Target: Activator of Hsp90 ATPase homologue 1/2-like C-terminal domain-containing protein, from Actinomycetota.

Target sequence: MTVGRSKDAGWMIGVSETVASPVATVWDFMLSQDGLATWLGGDVTLQPEKGAPYETADGTTGEVRGFREHDRVRLTWRPKDRAHESTIQFTVSAKGNKGDKTTLRFHQERLTGPEEREAQRVHWRGVLDTIVHKLGNRD

Starting nanobody, numbered sequentially: EVQLVESGGGLVQAGGSLRLFCAASGFNFRYYNMAWLRQAPGKRREWVALIFITGYIDYADSVKDRFTISRDNAKNTVSLQMNSLKPEDTAIYFCARYFAGRAELWGQGTQVTVSS

All structures and binding outcomes here are computed predictions, not measurements.

## Variant 1

Problem: Is the variant with Phe52 to Trp and Tyr98 to Arg predicted to bind more strongly than the starting nanobody?

Solution: No, it appears to bind far more weakly. In CDR2, Phe52 lies against the target's helical residues Asp129, Thr130 and His133, while Tyr98 in CDR3 only grazes His133. The variant has no reliable pose. Tryptophan may be too bulky here, but neither change is isolated.

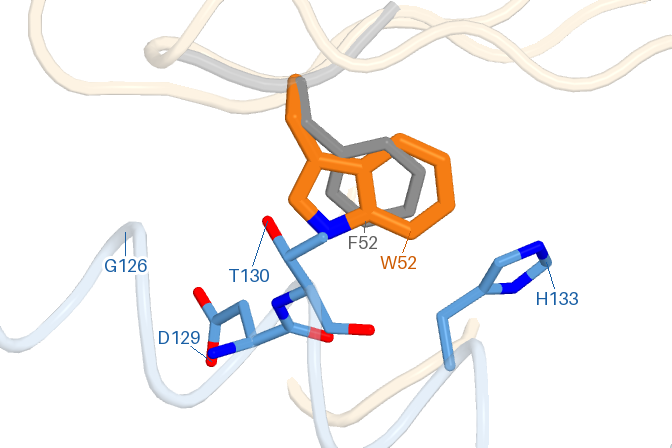
Phe52 to Trp, overlaid on the parent's pose near target Asp129, Thr130 and His133, with the old side chain gray, the new orange and target residues blue. In every panel, a dashed line is a polar contact in that particular model; the description keeps to bonds found in a majority of the models.

## Variant 2

Problem: True or false: Phe52 to His with Thr54 to Tyr weakens predicted binding.

Solution: True, and greatly. The changes remove both the phenyl ring and CDR2's Thr54, which touches target Gly126 and Val127 and hydrogen-bonds to Thr130. No convincing pose emerges, and either loss could be responsible.

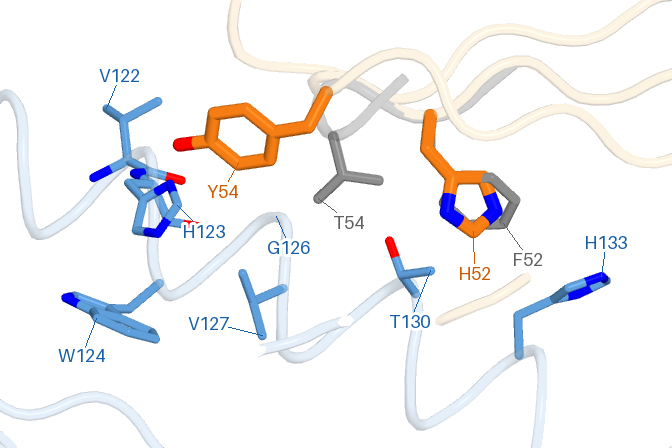
Phe52 to His and Thr54 to Tyr, overlaid on the parent's pose near target Gly126, Thr130 and His133.

## Variant 3

Problem: Is the variant with Tyr31 to Met, Phe52 to Asn and Tyr56 to Glu a worse predicted binder than the parent sequence?

Solution: Yes, far worse. Besides Phe52, it gives up CDR1's Tyr31, resting on target Val122, and CDR2's Tyr56, covering Thr130, His133 and Lys134. Losing so much aromatic surface may explain why its placement is uncertain.

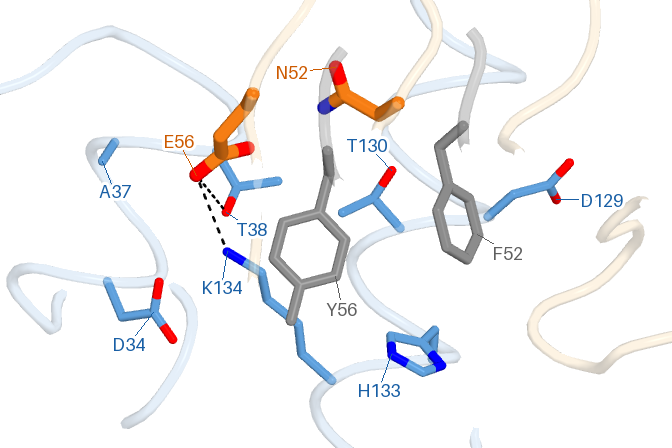
Phe52 to Asn and Tyr56 to Glu, with target Thr130, His133 and Lys134.

## Variant 4

Problem: Is the Phe52 to Gln variant predicted to bind more strongly?

Solution: No, it appears weaker. This change alone leaves the pose unreliable. A flexible, polar glutamine presumably cannot replace a flat ring across target Asp129, Thr130 and His133.

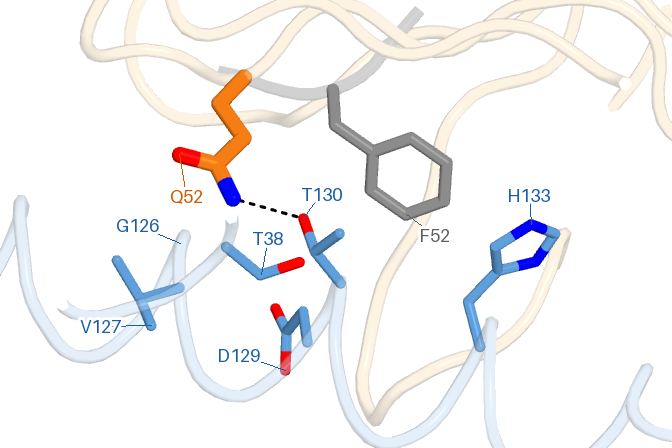
Phe52 to Gln, with target Asp129, Thr130 and His133.

## Variant 5

Problem: True or false: Ala103 to Tyr makes the nanobody a weaker predicted binder.

Solution: False, it becomes stronger, and this variant is the new parent sequence. Neither residue at this CDR3 position touches the target consistently, and binder Tyr56 loses contact with target His133, so contacts do not explain the gain.

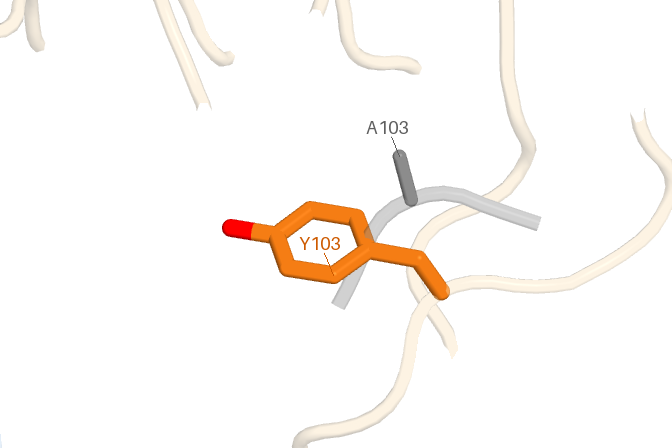
Ala103 to Tyr, with no target residue close enough to draw.

## Variant 6

Problem: With Asn33 to Tyr, Leu50 to Ser and Tyr98 to Asn, is predicted binding worse than the parent's?

Solution: Yes, much worse. In the parent, CDR1's Asn33 hydrogen-bonds to target Asp129, CDR2's Leu50 leans on His133, and Tyr98 brushes both. The variant finds no dependable pose. Crowding at 33 or lost packing at 50 could contribute.

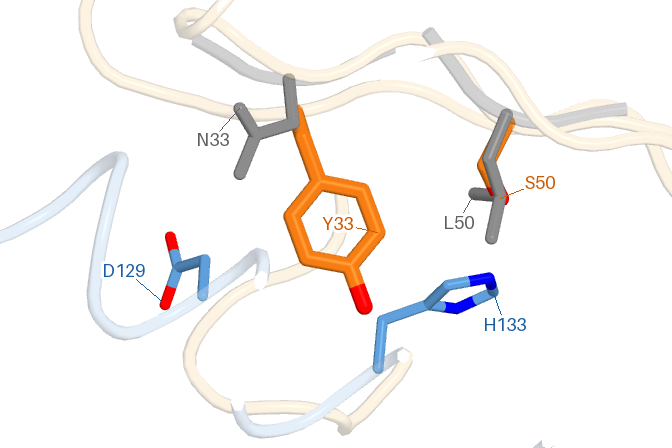
Asn33 to Tyr and Leu50 to Ser, with target Asp129 and His133.

## Variant 7

Problem: Are Tyr56 to Asp and Phe99 to Asp together predicted to strengthen binding?

Solution: No, it appears far weaker. Tyr56 covers target Thr130 and Lys134, and CDR3's Phe99 lies along Arg125. Acids might seem suited to those basic neighbors, but they offer little packing surface, and no trustworthy pose results.

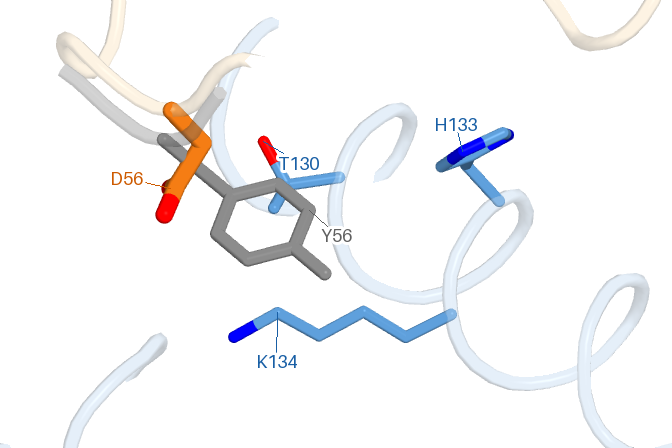
Tyr56 to Asp, with target Thr130, His133 and Lys134.

## Variant 8

Problem: True or false: Phe99 to Asp alone weakens predicted binding.

Solution: False; it barely shifts, and the parent stays. Asp99 gives up packing on target Arg125 and sits near the like-charged Asp129, while binder Ala100 gains contact with target Glu17. This tolerance points to Asp56 as the likelier problem in variant 7.

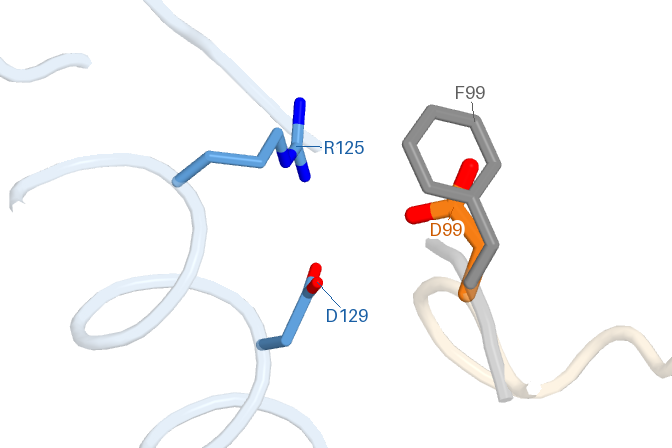
Phe99 to Asp, with target Arg125 and Asp129.

## Variant 9

Problem: Is the Arg102 to Lys variant a worse predicted binder than the parent?

Solution: No, it is about equivalent and is not kept. This CDR3 change preserves the positive charge, and neither side chain makes lasting contact with the target.

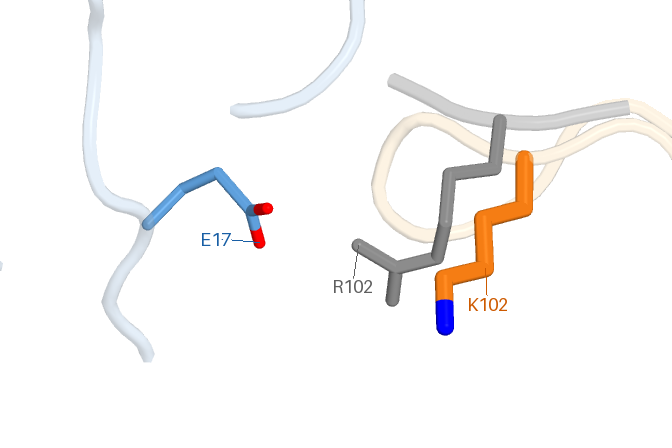
Arg102 to Lys, with target Glu17.

## Variant 10

Problem: Is the variant with Tyr98 to Arg and Ala100 to Ile predicted to bind more strongly?

Solution: Yes, it appears stronger and becomes the parent. Where Tyr98 made only glancing contact, Arg98 forms a salt bridge with target Asp129. Ala100 offered a backbone hydrogen bond to Asp129; the larger Ile100 reaches Leu128 and the strand residue Glu17. Charge pairing and added hydrophobic surface may both help. Arg98's fit here also casts suspicion on Trp52 in variant 1.

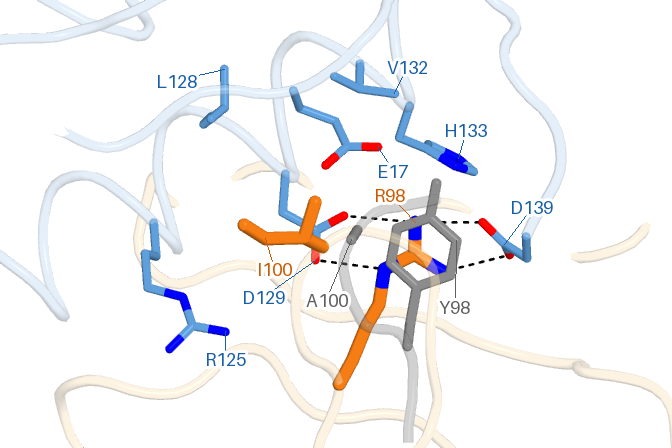
Tyr98 to Arg and Ala100 to Ile, with target Glu17, Leu128 and Asp129.

## Variant 11

Problem: True or false: Tyr31 to Ser with Tyr56 to Phe weakens predicted binding.

Solution: False, it strengthens, and both changes carry forward. Ser31 only skims target Val122, where tyrosine packed. Phe56 keeps Thr130 and Lys134 but not His133. These contacts do not account for the gain, though they suggest that position 56 can do without its hydroxyl.

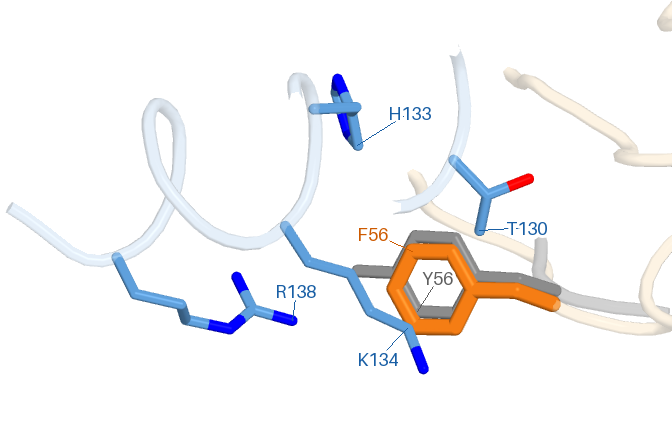
Tyr56 to Phe, with target Thr130, His133 and Lys134.

## Variant 12

Problem: Is the variant with Arg30 to Ser, Asn33 to Gly and Thr54 to His a worse predicted binder than the parent?

Solution: No, it is better and replaces the parent. Position 30 in CDR1 has no stable contact either way, and Gly33 gives up hydrogen bonds to target Asp129 and the Gly126 backbone. His54 trades threonine's hydrogen bond to Thr130 for one to target His123, and packs against His123, Gly126 and Val127. A ring that both packs and hydrogen-bonds plausibly helps, but the credit cannot be divided.

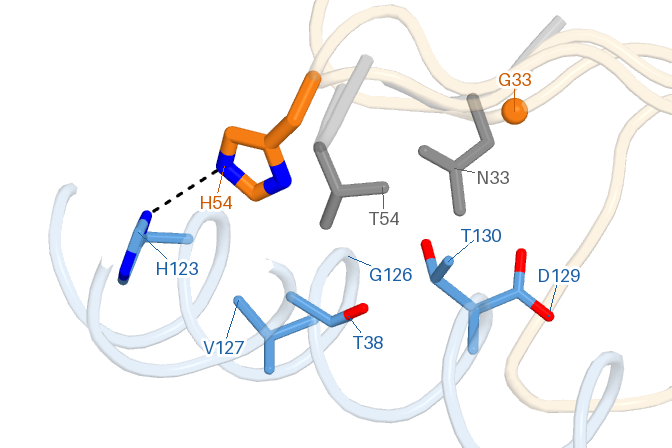
Asn33 to Gly and Thr54 to His, with target His123, Gly126, Val127 and Asp129.

## Variant 13

Problem: Is the Gly101 to Leu variant predicted to bind more strongly?

Solution: No, it appears far weaker. Leu101 in CDR3 reaches target Glu17 and Val132, but glycine's backbone hydrogen bond to Asp129 is gone. The loop may need glycine's small size or conformational freedom to make that bond.

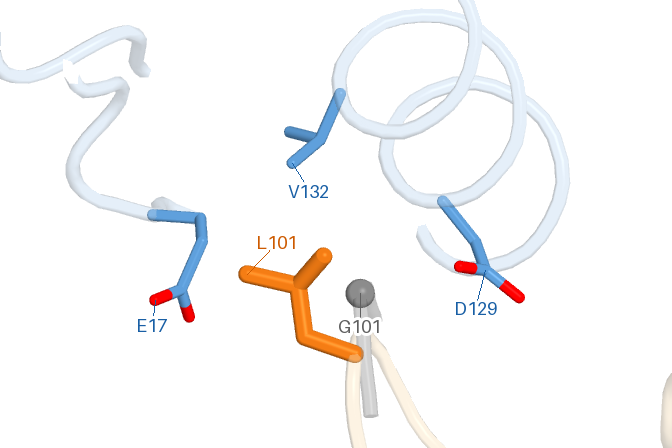
Gly101 to Leu, with target Glu17, Asp129 and Val132.

## Variant 14

Problem: True or false: Phe99 to Leu with Ile100 to Tyr weakens predicted binding.

Solution: False; it hardly moves, so the parent stands. Leu99 keeps target Arg125 and adds Asp129. Tyr100 keeps Glu17 and Leu128, leaves Arg125, and hydrogen-bonds to Asp129 through its backbone, while binder Gly101 loses its equivalent bond. Gains and losses seem to cancel.

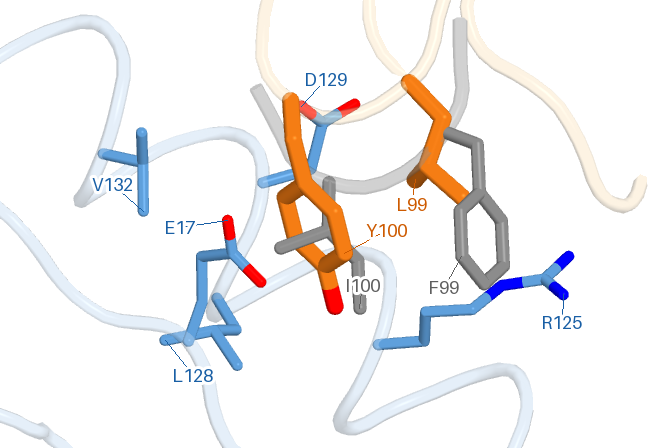
Phe99 to Leu and Ile100 to Tyr, with target Glu17, Arg125, Leu128 and Asp129.

## Variant 15

Problem: Is the Ser31 to Asp variant a worse predicted binder than the parent?

Solution: No, it is comparable, and Ser31 stays. Both small side chains rest against target Val122, and the added charge finds no partner.

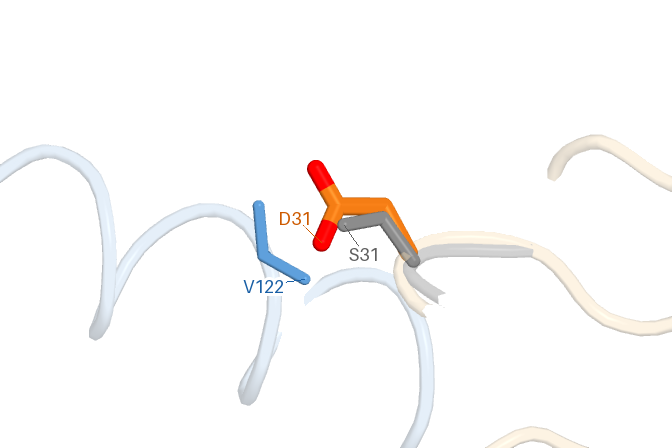
Ser31 to Asp, with target Val122.

## Variant 16

Problem: Are Ser31 to Leu and Ile100 to Tyr together predicted to strengthen binding?

Solution: No, it appears much weaker. Position 31 still touches target Val122, and position 100 still touches Glu17, Arg125 and Leu128, so contacts leave the drop unexplained. Tyr100 is tolerated alongside Leu99 in variant 14, which implicates Leu31 or this particular combination.

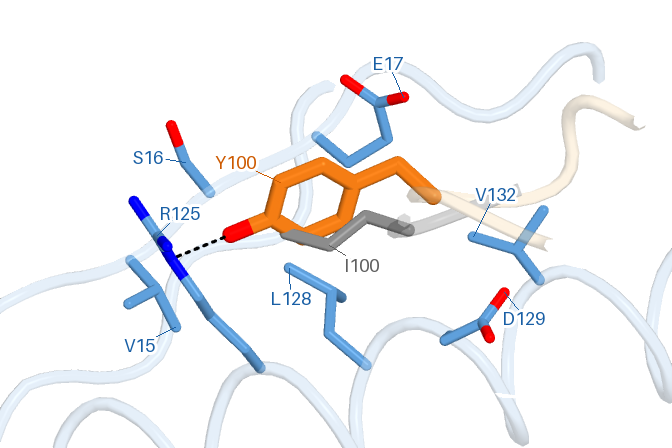
Ile100 to Tyr, with target Glu17, Arg125 and Leu128.

## Variant 17

Problem: True or false: His54 to Tyr with Phe99 to Gln weakens predicted binding.

Solution: True, and the parent is retained. Tyr54 keeps the hydrogen bond and packing with target His123 but loses Gly126 and Val127. Gln99 hydrogen-bonds to Arg125 instead of packing on it. The new bond apparently cannot offset the lost packing.

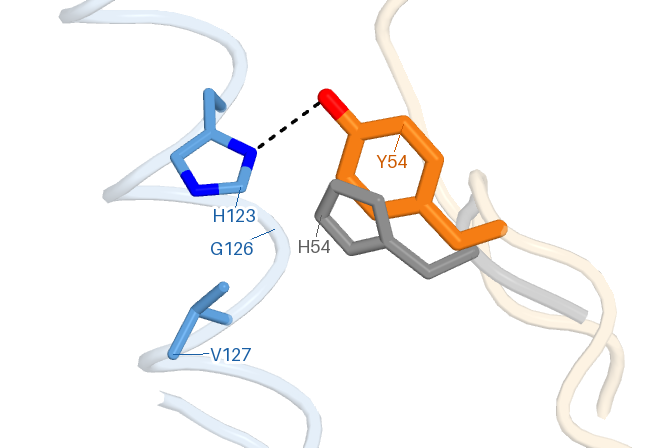
His54 to Tyr, with target His123, Gly126 and Val127.

## Variant 18

Problem: With Arg98 to Tyr and Phe99 to Gln, is predicted binding worse than the parent's?

Solution: Yes, far worse. Tyr98 makes no salt bridge and merely brushes target Asp129 and His133, while Gln99 drifts from Arg125. Binder Ile100 also loses Arg125 and Leu128, and Gly101 loses its bond to Asp129. Arg98 may anchor the whole loop, although it is not changed alone.

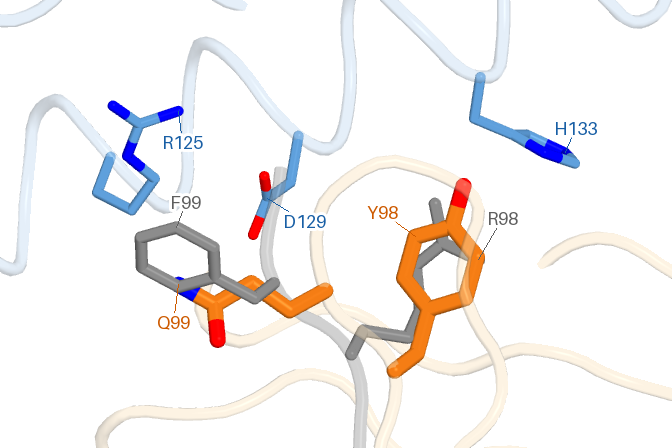
Arg98 to Tyr and Phe99 to Gln, with target Arg125, Asp129 and His133.

## What the target wants

Variant 12 is the best design, with a confidently modelled interface and far stronger predicted binding than the start. It carries Ser30, Ser31, Gly33, His54, Phe56, Arg98, Ile100 and Tyr103.

Final sequence: EVQLVESGGGLVQAGGSLRLFCAASGFNFSSYGMAWLRQAPGKRREWVALIFIHGFIDYADSVKDRFTISRDNAKNTVSLQMNSLKPEDTAIYFCARRFIGRYELWGQGTQVTVSS

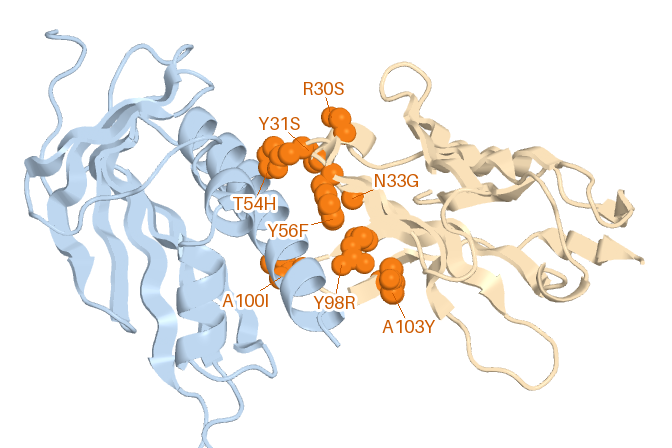
The final complex, with the target pale blue, the binder pale orange and side chains that differ from the start as orange spheres.

The predictions favor covering the target's helical surface from Val122 to Lys134 with CDR2 and CDR3. In CDR2, they favor phenylalanine at 52, an aromatic ring at 56 over target Thr130 and Lys134, and histidine at 54 beside target His123. Binder Ile53 packs on target Val122 and Gly126. Leu50 and framework Trp47 lie against target His133, and binder Asp58 hydrogen-bonds to it.

In CDR3, they favor engaging target Asp129 through a positive Arg98 and the backbone of Gly101, with hydrophobic Ile100 reaching target Glu17, Arg125 and Leu128. Tyr103 helps without steady contact. Binder position 99 tolerates some variety, and position 31 accepts small polar residues.

The predictions argue against replacing the nanobody's Phe52, putting an acid at 56, adding bulk at 101 or giving up the salt bridge at 98.